# Minibinder variants against an MmcQ/YjbR family DNA-binding protein

Target, an MmcQ/YjbR family DNA-binding protein: MKRESLFRYAREHYNSEPEYLWRNLPDYAVLRHHNGDKWFGLVMNVSGTKLGLKTEDKVDILEVKVRPEHIGSLRQKDGILPAYHMNKEHWVSVILSGLLSADEIHELLADSHELTC

Starting minibinder: MEKVKELIELVKADPDEYHYKVFDHIKKEVSALGGKEEKIALAKQFKKVFKEYKAKVDKGSEANMLLAGYMDYSDNLIAEARQ

Predicted starting complex, target first:
Amino acid sequence: MKRESLFRYAREHYNSEPEYLWRNLPDYAVLRHHNGDKWFGLVMNVSGTKLGLKTEDKVDILEVKVRPEHIGSLRQKDGILPAYHMNKEHWVSVILSGLLSADEIHELLADSHELTC
Amino acid sequence: MEKVKELIELVKADPDEYHYKVFDHIKKEVSALGGKEEKIALAKQFKKVFKEYKAKVDKGSEANMLLAGYMDYSDNLIAEARQ
């Protein structure tokens, strides 16, 4: 899915608008709880080689918080990577253009929203 | 607390090399304590240091983003100790 579709979903379900917080990282967008400071999503645009992929093309990834006991099983799915930059015990990276369906990505985002409340 | 401050300065200079070492360090220090209240107090102290550094660095910088991640992990350590 494209980041714009993810942002539309977050807007509709969580009343969360993407926030571009960092001038030096203009494509990095935070999804923050409507009434709080906690992040439940971070969209980044990263070279595939930095993610261990076979492409040098930039890839949109979604960082989501997950239950630590689910890390092992989640990281075995095609399209889920060890978290880039965020703590790898609590977060995973989801390739937005990858093999996960919109429903699967929405489910991960819902879990992250619940874990960060 | 001197080691984590040293690591933050190294992250500012070379985040690719040092970024994840911050997580490793604070996990190790909190895990070494035997008491619940001691773990919580140390994790809160780490969070305070990260917040102070975040206020000093350029708000548009990668360092600002990484420090937010350290604050989030400090909160995870607090929550885990309270269980």
């Amino acid at each position: 899915m494209k980041r714009e579709s993810l942002f539309r979903y977050a807007r509709e379900h969580y009343n969360s608008e993407p926030e571009y917080l960092w001038r030096n990282l203009p494509d990095y967008a935070v999804l923050r709880h409507h009434n709080g400071d906690k992040w439940f999503g971070l969209v980044m645009n990263v070279s595939g080689t930095k993610l261990g992929l076979k492409t040098e093309d930039k890839v949109d990834i979604l960082e989501v918080k997950v239950r630590p006991e689910h890390i092992g099983s989640l990281r075995q799915k095609d399209g889920i990577l060890p978290a880039y930059h965020m703590n790898k015990e609590h977060w995973v990276s989801v390739i937005l253009s990858g093999l996960l369906s919109a429903d699967e990505i929405h489910e991960l985002l819902a879990d992250s929203h619940e874990l960060t409340c | 607390m001197e080691k984590v401050k040293e690591l933050i300065e190294l992250v500012k200079a070379d985040p690719d090399e040092y970024h994840y070492k911050v997580f490793d360090h604070i996990k190790k220090e909190v895990s070494a304590l035997g008491g619940k209240e001691e773990k919580i107090a140390l994790a809160k102290q780490f969070k305070k240091v990260f917040k102070e550094y975040k206020a000093k660095v350029d708000k548009g910088s990668e360092a600002n983003m990484l420090l937010a991640g350290y604050m989030d992990y400090s909160d995870n350590l607090i929550a885990e100790a309270r269980q």

All structures and outcomes here were computed rather than measured, so real binding may differ.

1. Against the starting design, the Leu66Thr variant lost on predicted affinity. Leu66, in binder helix 4, had packed against the target's His85, which the shorter, more polar threonine only grazed. A hydrogen bond from binder Tyr73 to target Glu89 also disappeared. Leucine probably had the reach and nonpolar surface to cover the histidine ring. The starting sequence remained the working design.

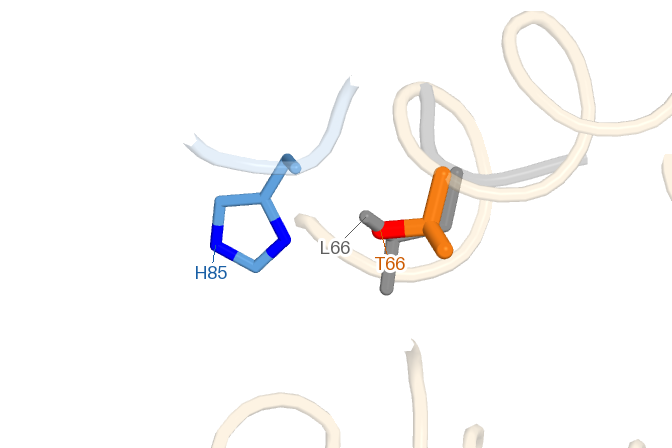
Leu66Thr beside target His85, with the old side chain in gray, the new one in orange and the target in blue. The close-ups each come from a single predicted structure, whose polar contacts are dashed; the text follows the consensus of the predictions, so the two can differ.

2. With Phe23Ser, recognition of the target was predicted to deteriorate sharply. Phe23, in binder helix 2, had rested against the target's Met86 and Asn87. The serine variant could not be placed on the target reliably, so its contacts could not be interpreted. Losing a broad aromatic packing surface was a plausible cause, and the change was dropped.

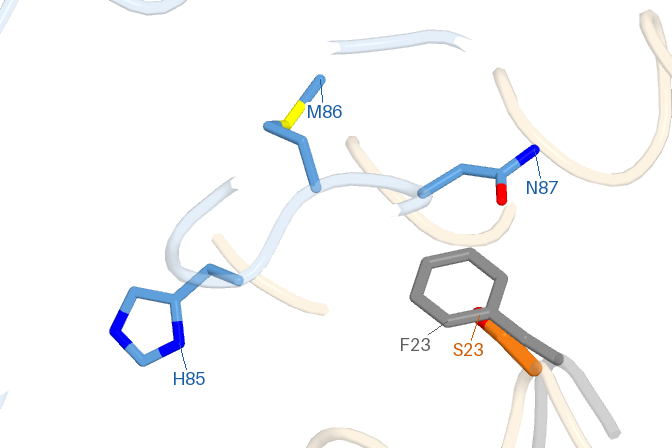
Phe23Ser with target His85, Met86 and Asn87.

3. Gly60Lys bound far more weakly than the working design in the prediction. Gly60, in a binder loop, had made backbone-to-backbone hydrogen bonds with the target's Arg23 and Asn24. Lysine kept only the bond to Arg23 and lay against that residue, bringing two positive charges together. Binder Glu62 also lost its hydrogen bond to target His85, and binder Asn64 its packing against target Trp22. The added side chain seemed to disturb this whole stretch, and glycine stayed.

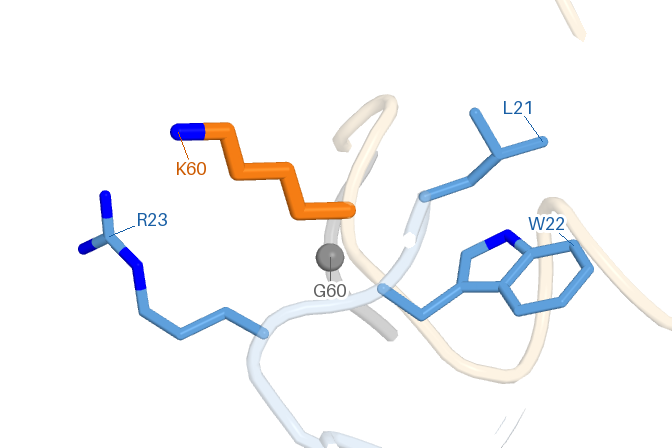
Gly60Lys near target Leu21, Trp22 and Arg23.

4. For Asp72Asn, modelled binding deteriorated greatly relative to the working design. Asp72, in binder helix 4, had formed a salt bridge with the target's Lys65 and had both hydrogen-bonded to and packed against its Trp91. Asparagine, similar in size but neutral, only brushed target Met86, Asn87 and Trp91. Other losses included the salt bridge from binder Asp75 to target Lys38. The negative charge appeared to anchor this part of the helix, and aspartate was retained.

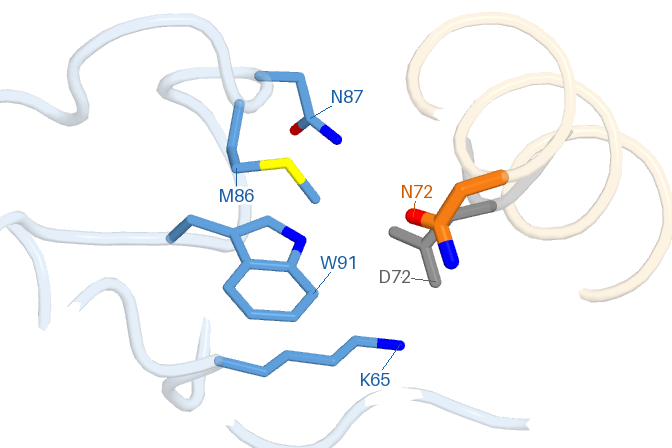
Asp72Asn among target Lys65, Met86, Asn87 and Trp91.

5. The predicted interface for Gly60Leu was far worse than that of the working design. Like lysine, leucine lay against target Arg23 and kept that backbone bond while losing the one to Asn24. The same contacts of binder Glu62 and Asn64 disappeared, as did the bond from binder Tyr20 to the backbone of target Ala83. Because leucine is uncharged, repulsion could not explain both results. The loop more probably needed glycine's small size or backbone freedom, and Gly60 was kept.

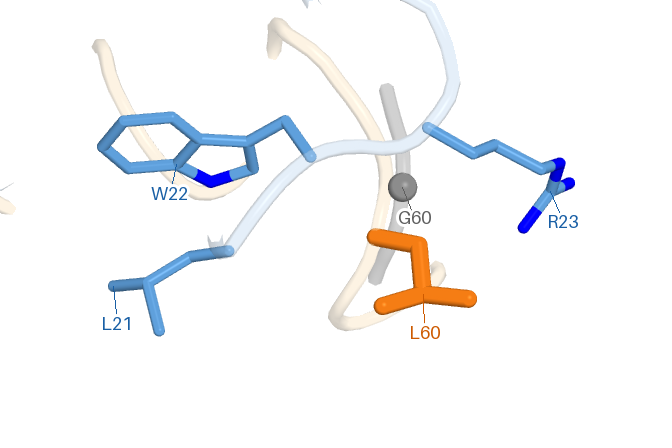
Gly60Leu near target Leu21, Trp22 and Arg23.

6. Tyr20Asp, in binder helix 2, favored predicted binding and entered the working design. Tyrosine had hydrogen-bonded to the target backbone at Ala83 and His85, packed against His85 and Lys88, and hydrogen-bonded to Lys88. Aspartate replaced all of this with a salt bridge to Lys88. Elsewhere, binder Met65 gained packing against target Met44, while binder Asp72 lost its packing against target Trp91. A complementary charge apparently suited this site better than the ring's more extensive contacts.

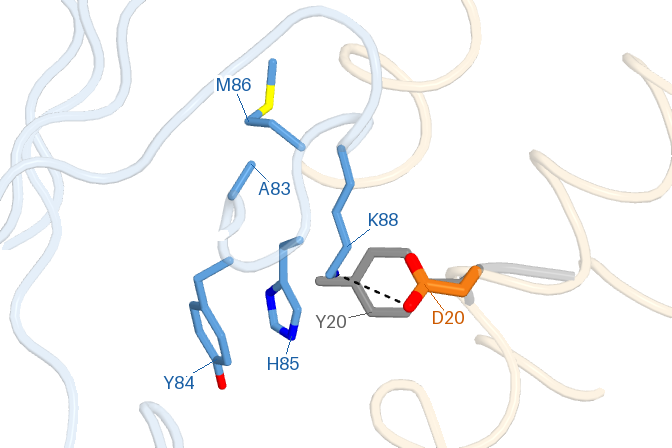
Tyr20Asp with target Ala83, Tyr84, His85, Met86 and Lys88.

7. Against the working design, which now carried Asp20, the His19Ala variant won on predicted affinity and was carried forward. His19, in binder helix 2, had packed against target His85, which alanine scarcely reached. However, binder Asp16 gained packing against target Lys50, and binder Glu62 against His85. The backbone bonding of binder Gly60 shifted from target Arg23 toward Asn24, and binder Met65 left target Leu25. Removing bulk may have let neighboring residues settle more favorably around His85.

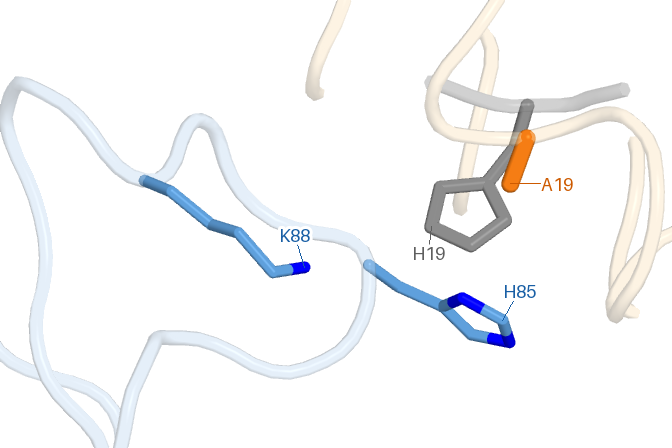
His19Ala beside target His85 and Lys88.

8. With Ala43Leu, recognition of the target was expected to continue essentially unaltered, and the change was not adopted. Position 43 lay in binder helix 3, where neither residue made a lasting target contact. The hydrogen bond from binder Asp76's predecessor, Asn76, to target His90 disappeared, which suggested that this bond was easily lost and worth little alone.

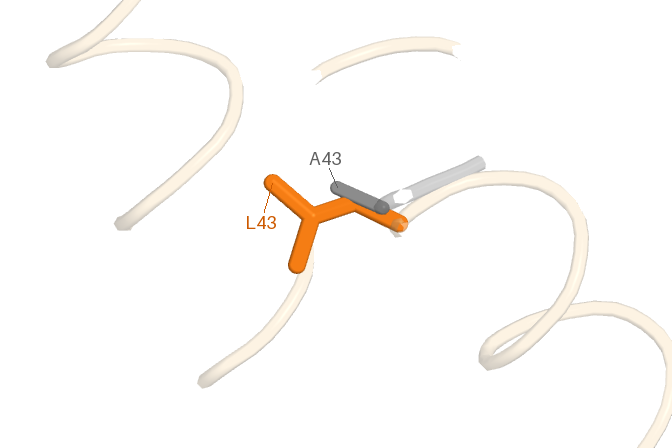
Ala43Leu, with no target residue close enough to be drawn.

9. Phe23Thr came out far weaker than the working design in predicted binding and was discarded. Where phenylalanine had packed against target Met86 and Asn87, threonine only skimmed Asn87. Binder Tyr73 shifted from target His90 to Glu89, binder Glu80 came close to the like charge of Glu89, and binder Asp72 lost its salt bridge to target Lys65. Losing the ring in helix 2 thus seemed to unsettle helix 4 as well.

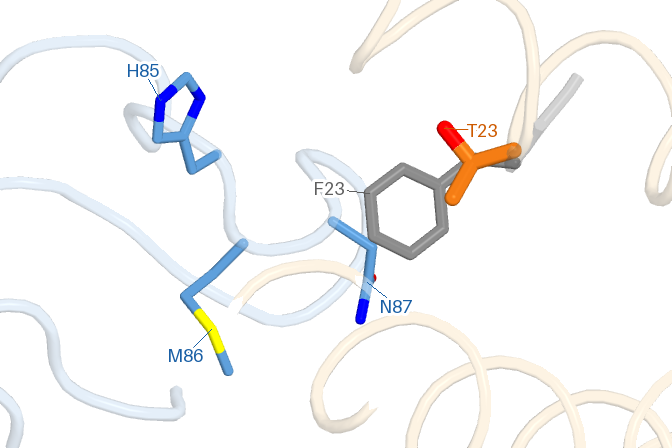
Phe23Thr with target His85, Met86 and Asn87.

10. For Phe23Leu, computed binding deteriorated relative to the working design, and phenylalanine stayed. Leucine kept the packing against target Asn87 but not Met86. Among several other shifts, binder Asp16 lost its hydrogen bond to target Tyr84, and target His85 packed against binder Ala19 in place of Glu62 and Met65. The penalty was milder than with serine or threonine, perhaps because a large nonpolar side chain replaced part of the ring's surface.

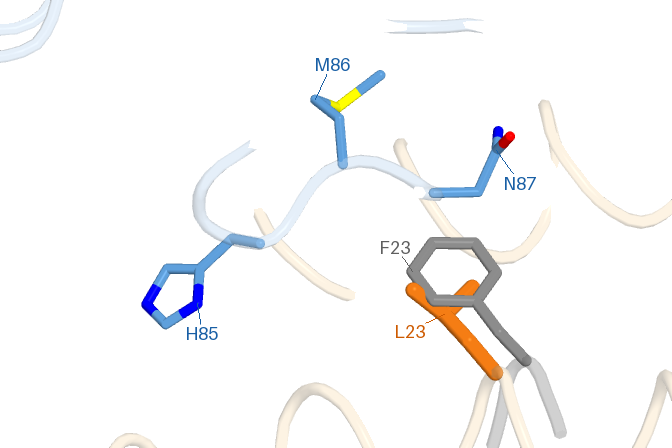
Phe23Leu with target His85, Met86 and Asn87.

11. The modelled interface for Phe23Ser, now tried alongside Ala19 and Asp20, was far worse than that of the working design. Serine made no persistent target contact, leaving Met86 and Asn87 without the ring that had covered them. Binder Tyr73 gained a hydrogen bond to target Glu89, and binder Asn76 lost its bond to target His90. The earlier gains in helix 2 evidently had not made the ring dispensable, and serine was again rejected.

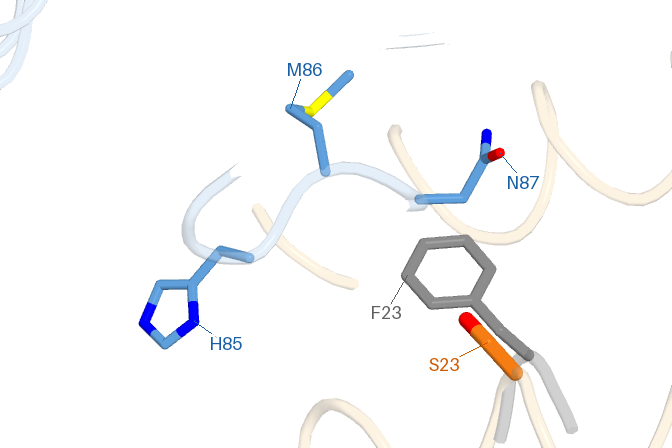
Phe23Ser beside target His85, Met86 and Asn87.

12. Phe23Val strongly disfavored predicted binding and was set aside. Valine packed against target Asn87 but missed Met86. Binder Tyr73 picked up contacts with target Glu89, while the bond from binder Asn76 to target His90 was lost. Nonpolar character alone therefore seemed insufficient, since this short, branched side chain lacked phenylalanine's reach. Valine is also generally less well suited to a helix.

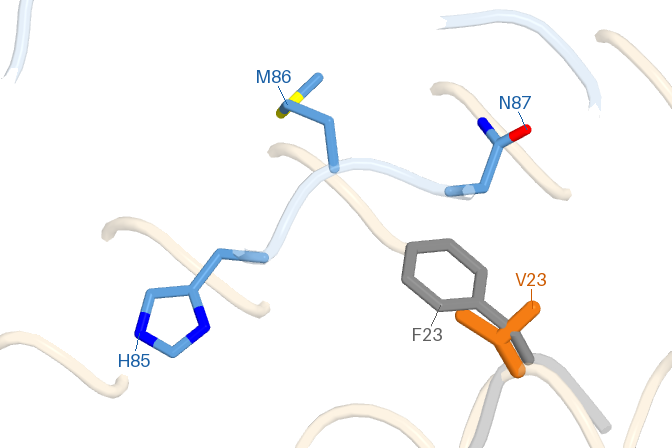
Phe23Val with target His85, Met86 and Asn87.

13. Against the working design, the Asp20Tyr variant lost on predicted affinity. The restored tyrosine packed against target Lys88 and hydrogen-bonded to its backbone, but the salt bridge was gone, as was the bond from binder Asn76 to target His90. This reversal supported the inference that charge pairing with Lys88 was worth more than aromatic packing, whether binder position 19 held histidine or alanine. Asp20 remained.

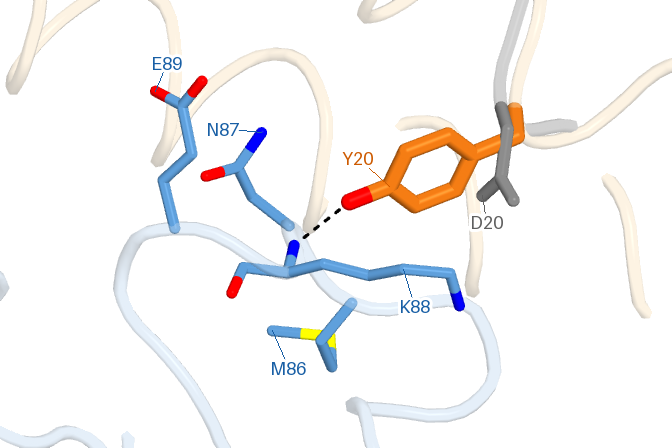
Asp20Tyr with target Met86, Asn87, Lys88 and Glu89.

14. With Tyr73Ala, recognition of the target was predicted to stay about the same. Tyr73, in binder helix 4, had packed against target Asn87 and His90, and alanine kept only the Asn87 contact. Binder Asn76 lost its bond to His90, but binder Ala19 and Phe23 gained packing against target His85, and binder Asp72 against target Trp91. These gains may have offset the missing ring. The working design kept tyrosine.

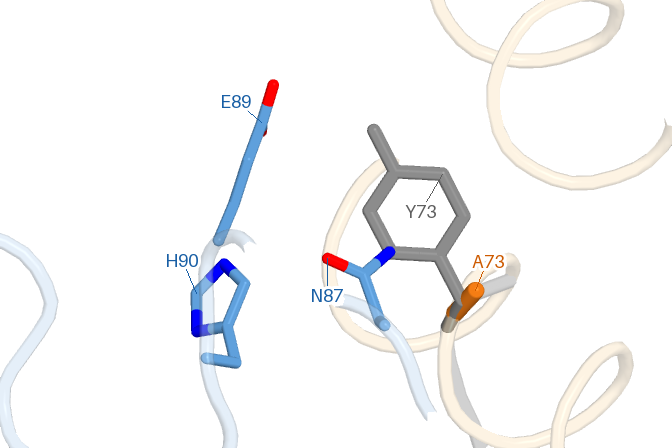
Tyr73Ala near target Asn87, Glu89 and His90.

15. Pro15Arg was weaker than the working design in modelled binding and was not kept. At this position in binder helix 2, both residues had only a glancing contact with target His85. The differences lay next door, where binder Asp16 lost its salt bridge and packing with target Lys50 and exchanged its hydrogen bond to target Tyr84 for packing. Binder Asp14 engaged Lys50 and His85 instead. Proline's rigid backbone may have served to position Asp16.

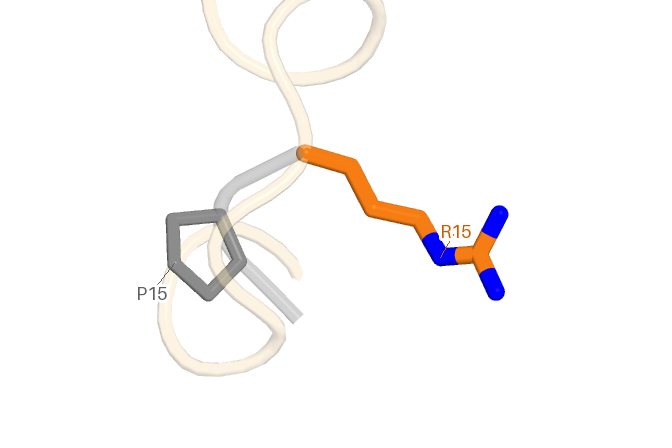
Pro15Arg, with no target residue near enough to be drawn.

16. For Tyr73Leu, predicted binding deteriorated relative to the working design, so tyrosine stayed. Leucine, like alanine, packed against target Asn87 but not His90, and binder Asn76 again lost its bond to His90. Binder Phe23 gained packing against target His85, and binder Lys27 a hydrogen bond to Asn87. Since alanine had been tolerated, loss of the ring was not a sufficient reason, and the contacts did not clearly explain the result.

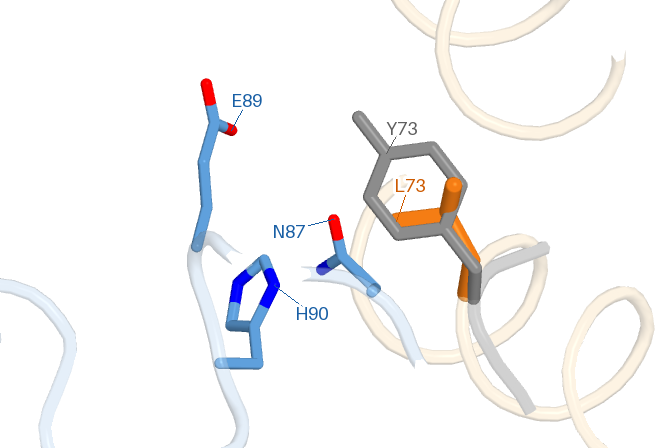
Tyr73Leu near target Asn87, Glu89 and His90.

17. The predicted interface for Asn76Asp was better than that of the working design, and the change was adopted. Asn76, in binder helix 4, had hydrogen-bonded to target Lys65 and His90 and packed against His90. Aspartate kept the packing, gave up the His90 bond and formed a salt bridge with Lys65. Binder Asp72 also gained a salt bridge to target Lys38. Added negative charge, with almost no change in shape, probably suited this pair of lysines, mirroring the result at position 72.

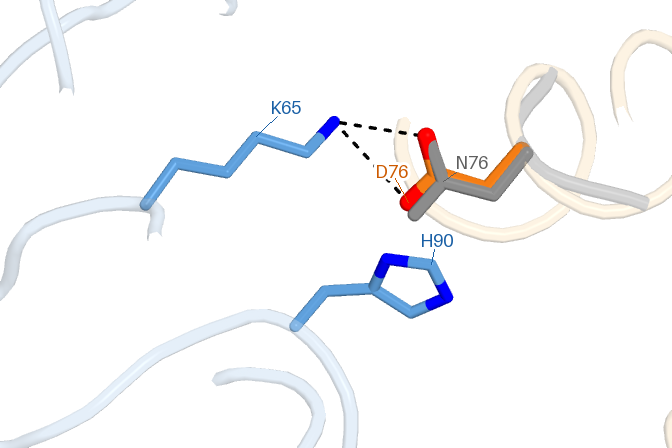
Asn76Asp beside target Lys65 and His90.

18. Glu62Ser, in binder helix 4, had a roughly neutral influence on predicted binding and was not carried forward. Glutamate had packed against target Leu25 and His85 and hydrogen-bonded to His85, whereas serine only grazed Leu25. His85 also lost packing from binder Met65 but gained it from binder Ala19. Glutamate's contacts apparently gave little net benefit, perhaps because fixing a flexible, well-solvated side chain carries its own cost.

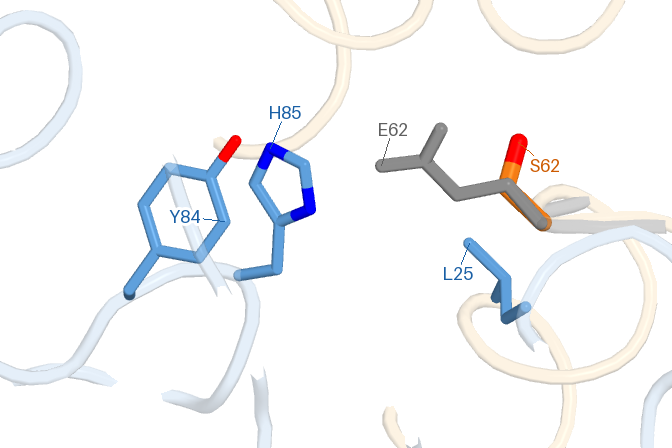
Glu62Ser with target Leu25, Tyr84 and His85.

19. Against the working design, the Ala68Met variant roughly tied on predicted affinity, and alanine was retained. Ala68, in binder helix 4, had packed against target Trp39, and methionine reached Trp22 as well. However, binder Glu62 lost its packing against target His85, and binder Asp72 its salt bridge to target Lys38. The extra nonpolar contact may have been cancelled by these losses.

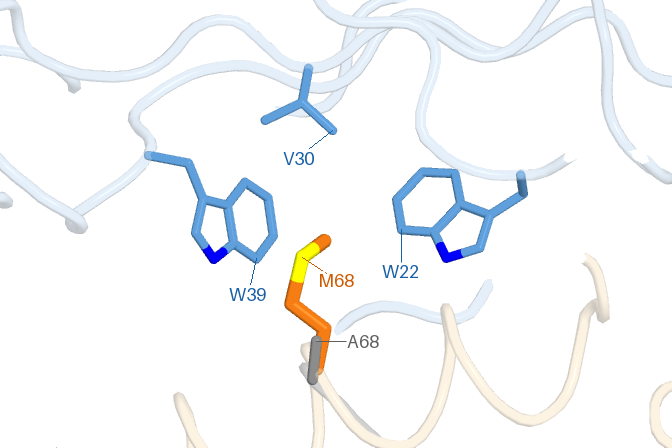
Ala68Met among target Trp22, Val30 and Trp39.

The best design combined His19Ala, Tyr20Asp and Asn76Asp, and it was predicted to bind far better than the starting design, with a confidently modelled interface.

Final sequence: MEKVKELIELVKADPDEYADKVFDHIKKEVSALGGKEEKIALAKQFKKVFKEYKAKVDKGSEANMLLAGYMDYSDDLIAEARQ

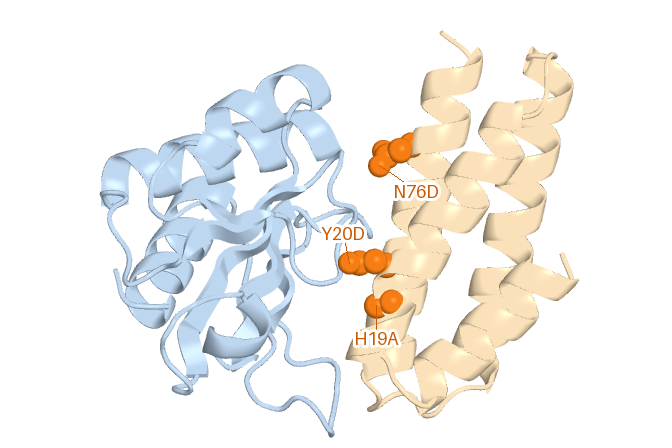
The whole final complex, with the target in pale blue, the binder in pale orange and the side chains that differ from the start as orange spheres.

Overall, the predictions favored acidic binder residues facing the target's lysines: Asp20 at Lys88, Asp72 at Lys38 and Lys65, and Asp76 at Lys65. Binder Asp16 paired with target Lys50 in the same way, although it was never changed directly. They also favored the large aromatic Phe23 over target Met86 and Asn87, the nonpolar Leu66 against target His85, and glycine at binder position 60 beside target Arg23 and Asn24. In the binder, a small residue was preferred at 19, and proline over arginine at 15. Binder Asn64 and Met65 covered the target's surface around Trp22, but their importance went untested.

The changes to avoid, according to the predictions, were shrinking binder Phe23, adding a bulky side chain at 60, neutralizing Asp20 or Asp72, and placing threonine at 66 or leucine at 73. Serine at 62, methionine at 68, alanine at 73 and leucine at the noncontacting position 43 were tolerated without benefit. The predicted gains came from matching charges and trimming bulk, while added packing alone brought no clear improvement.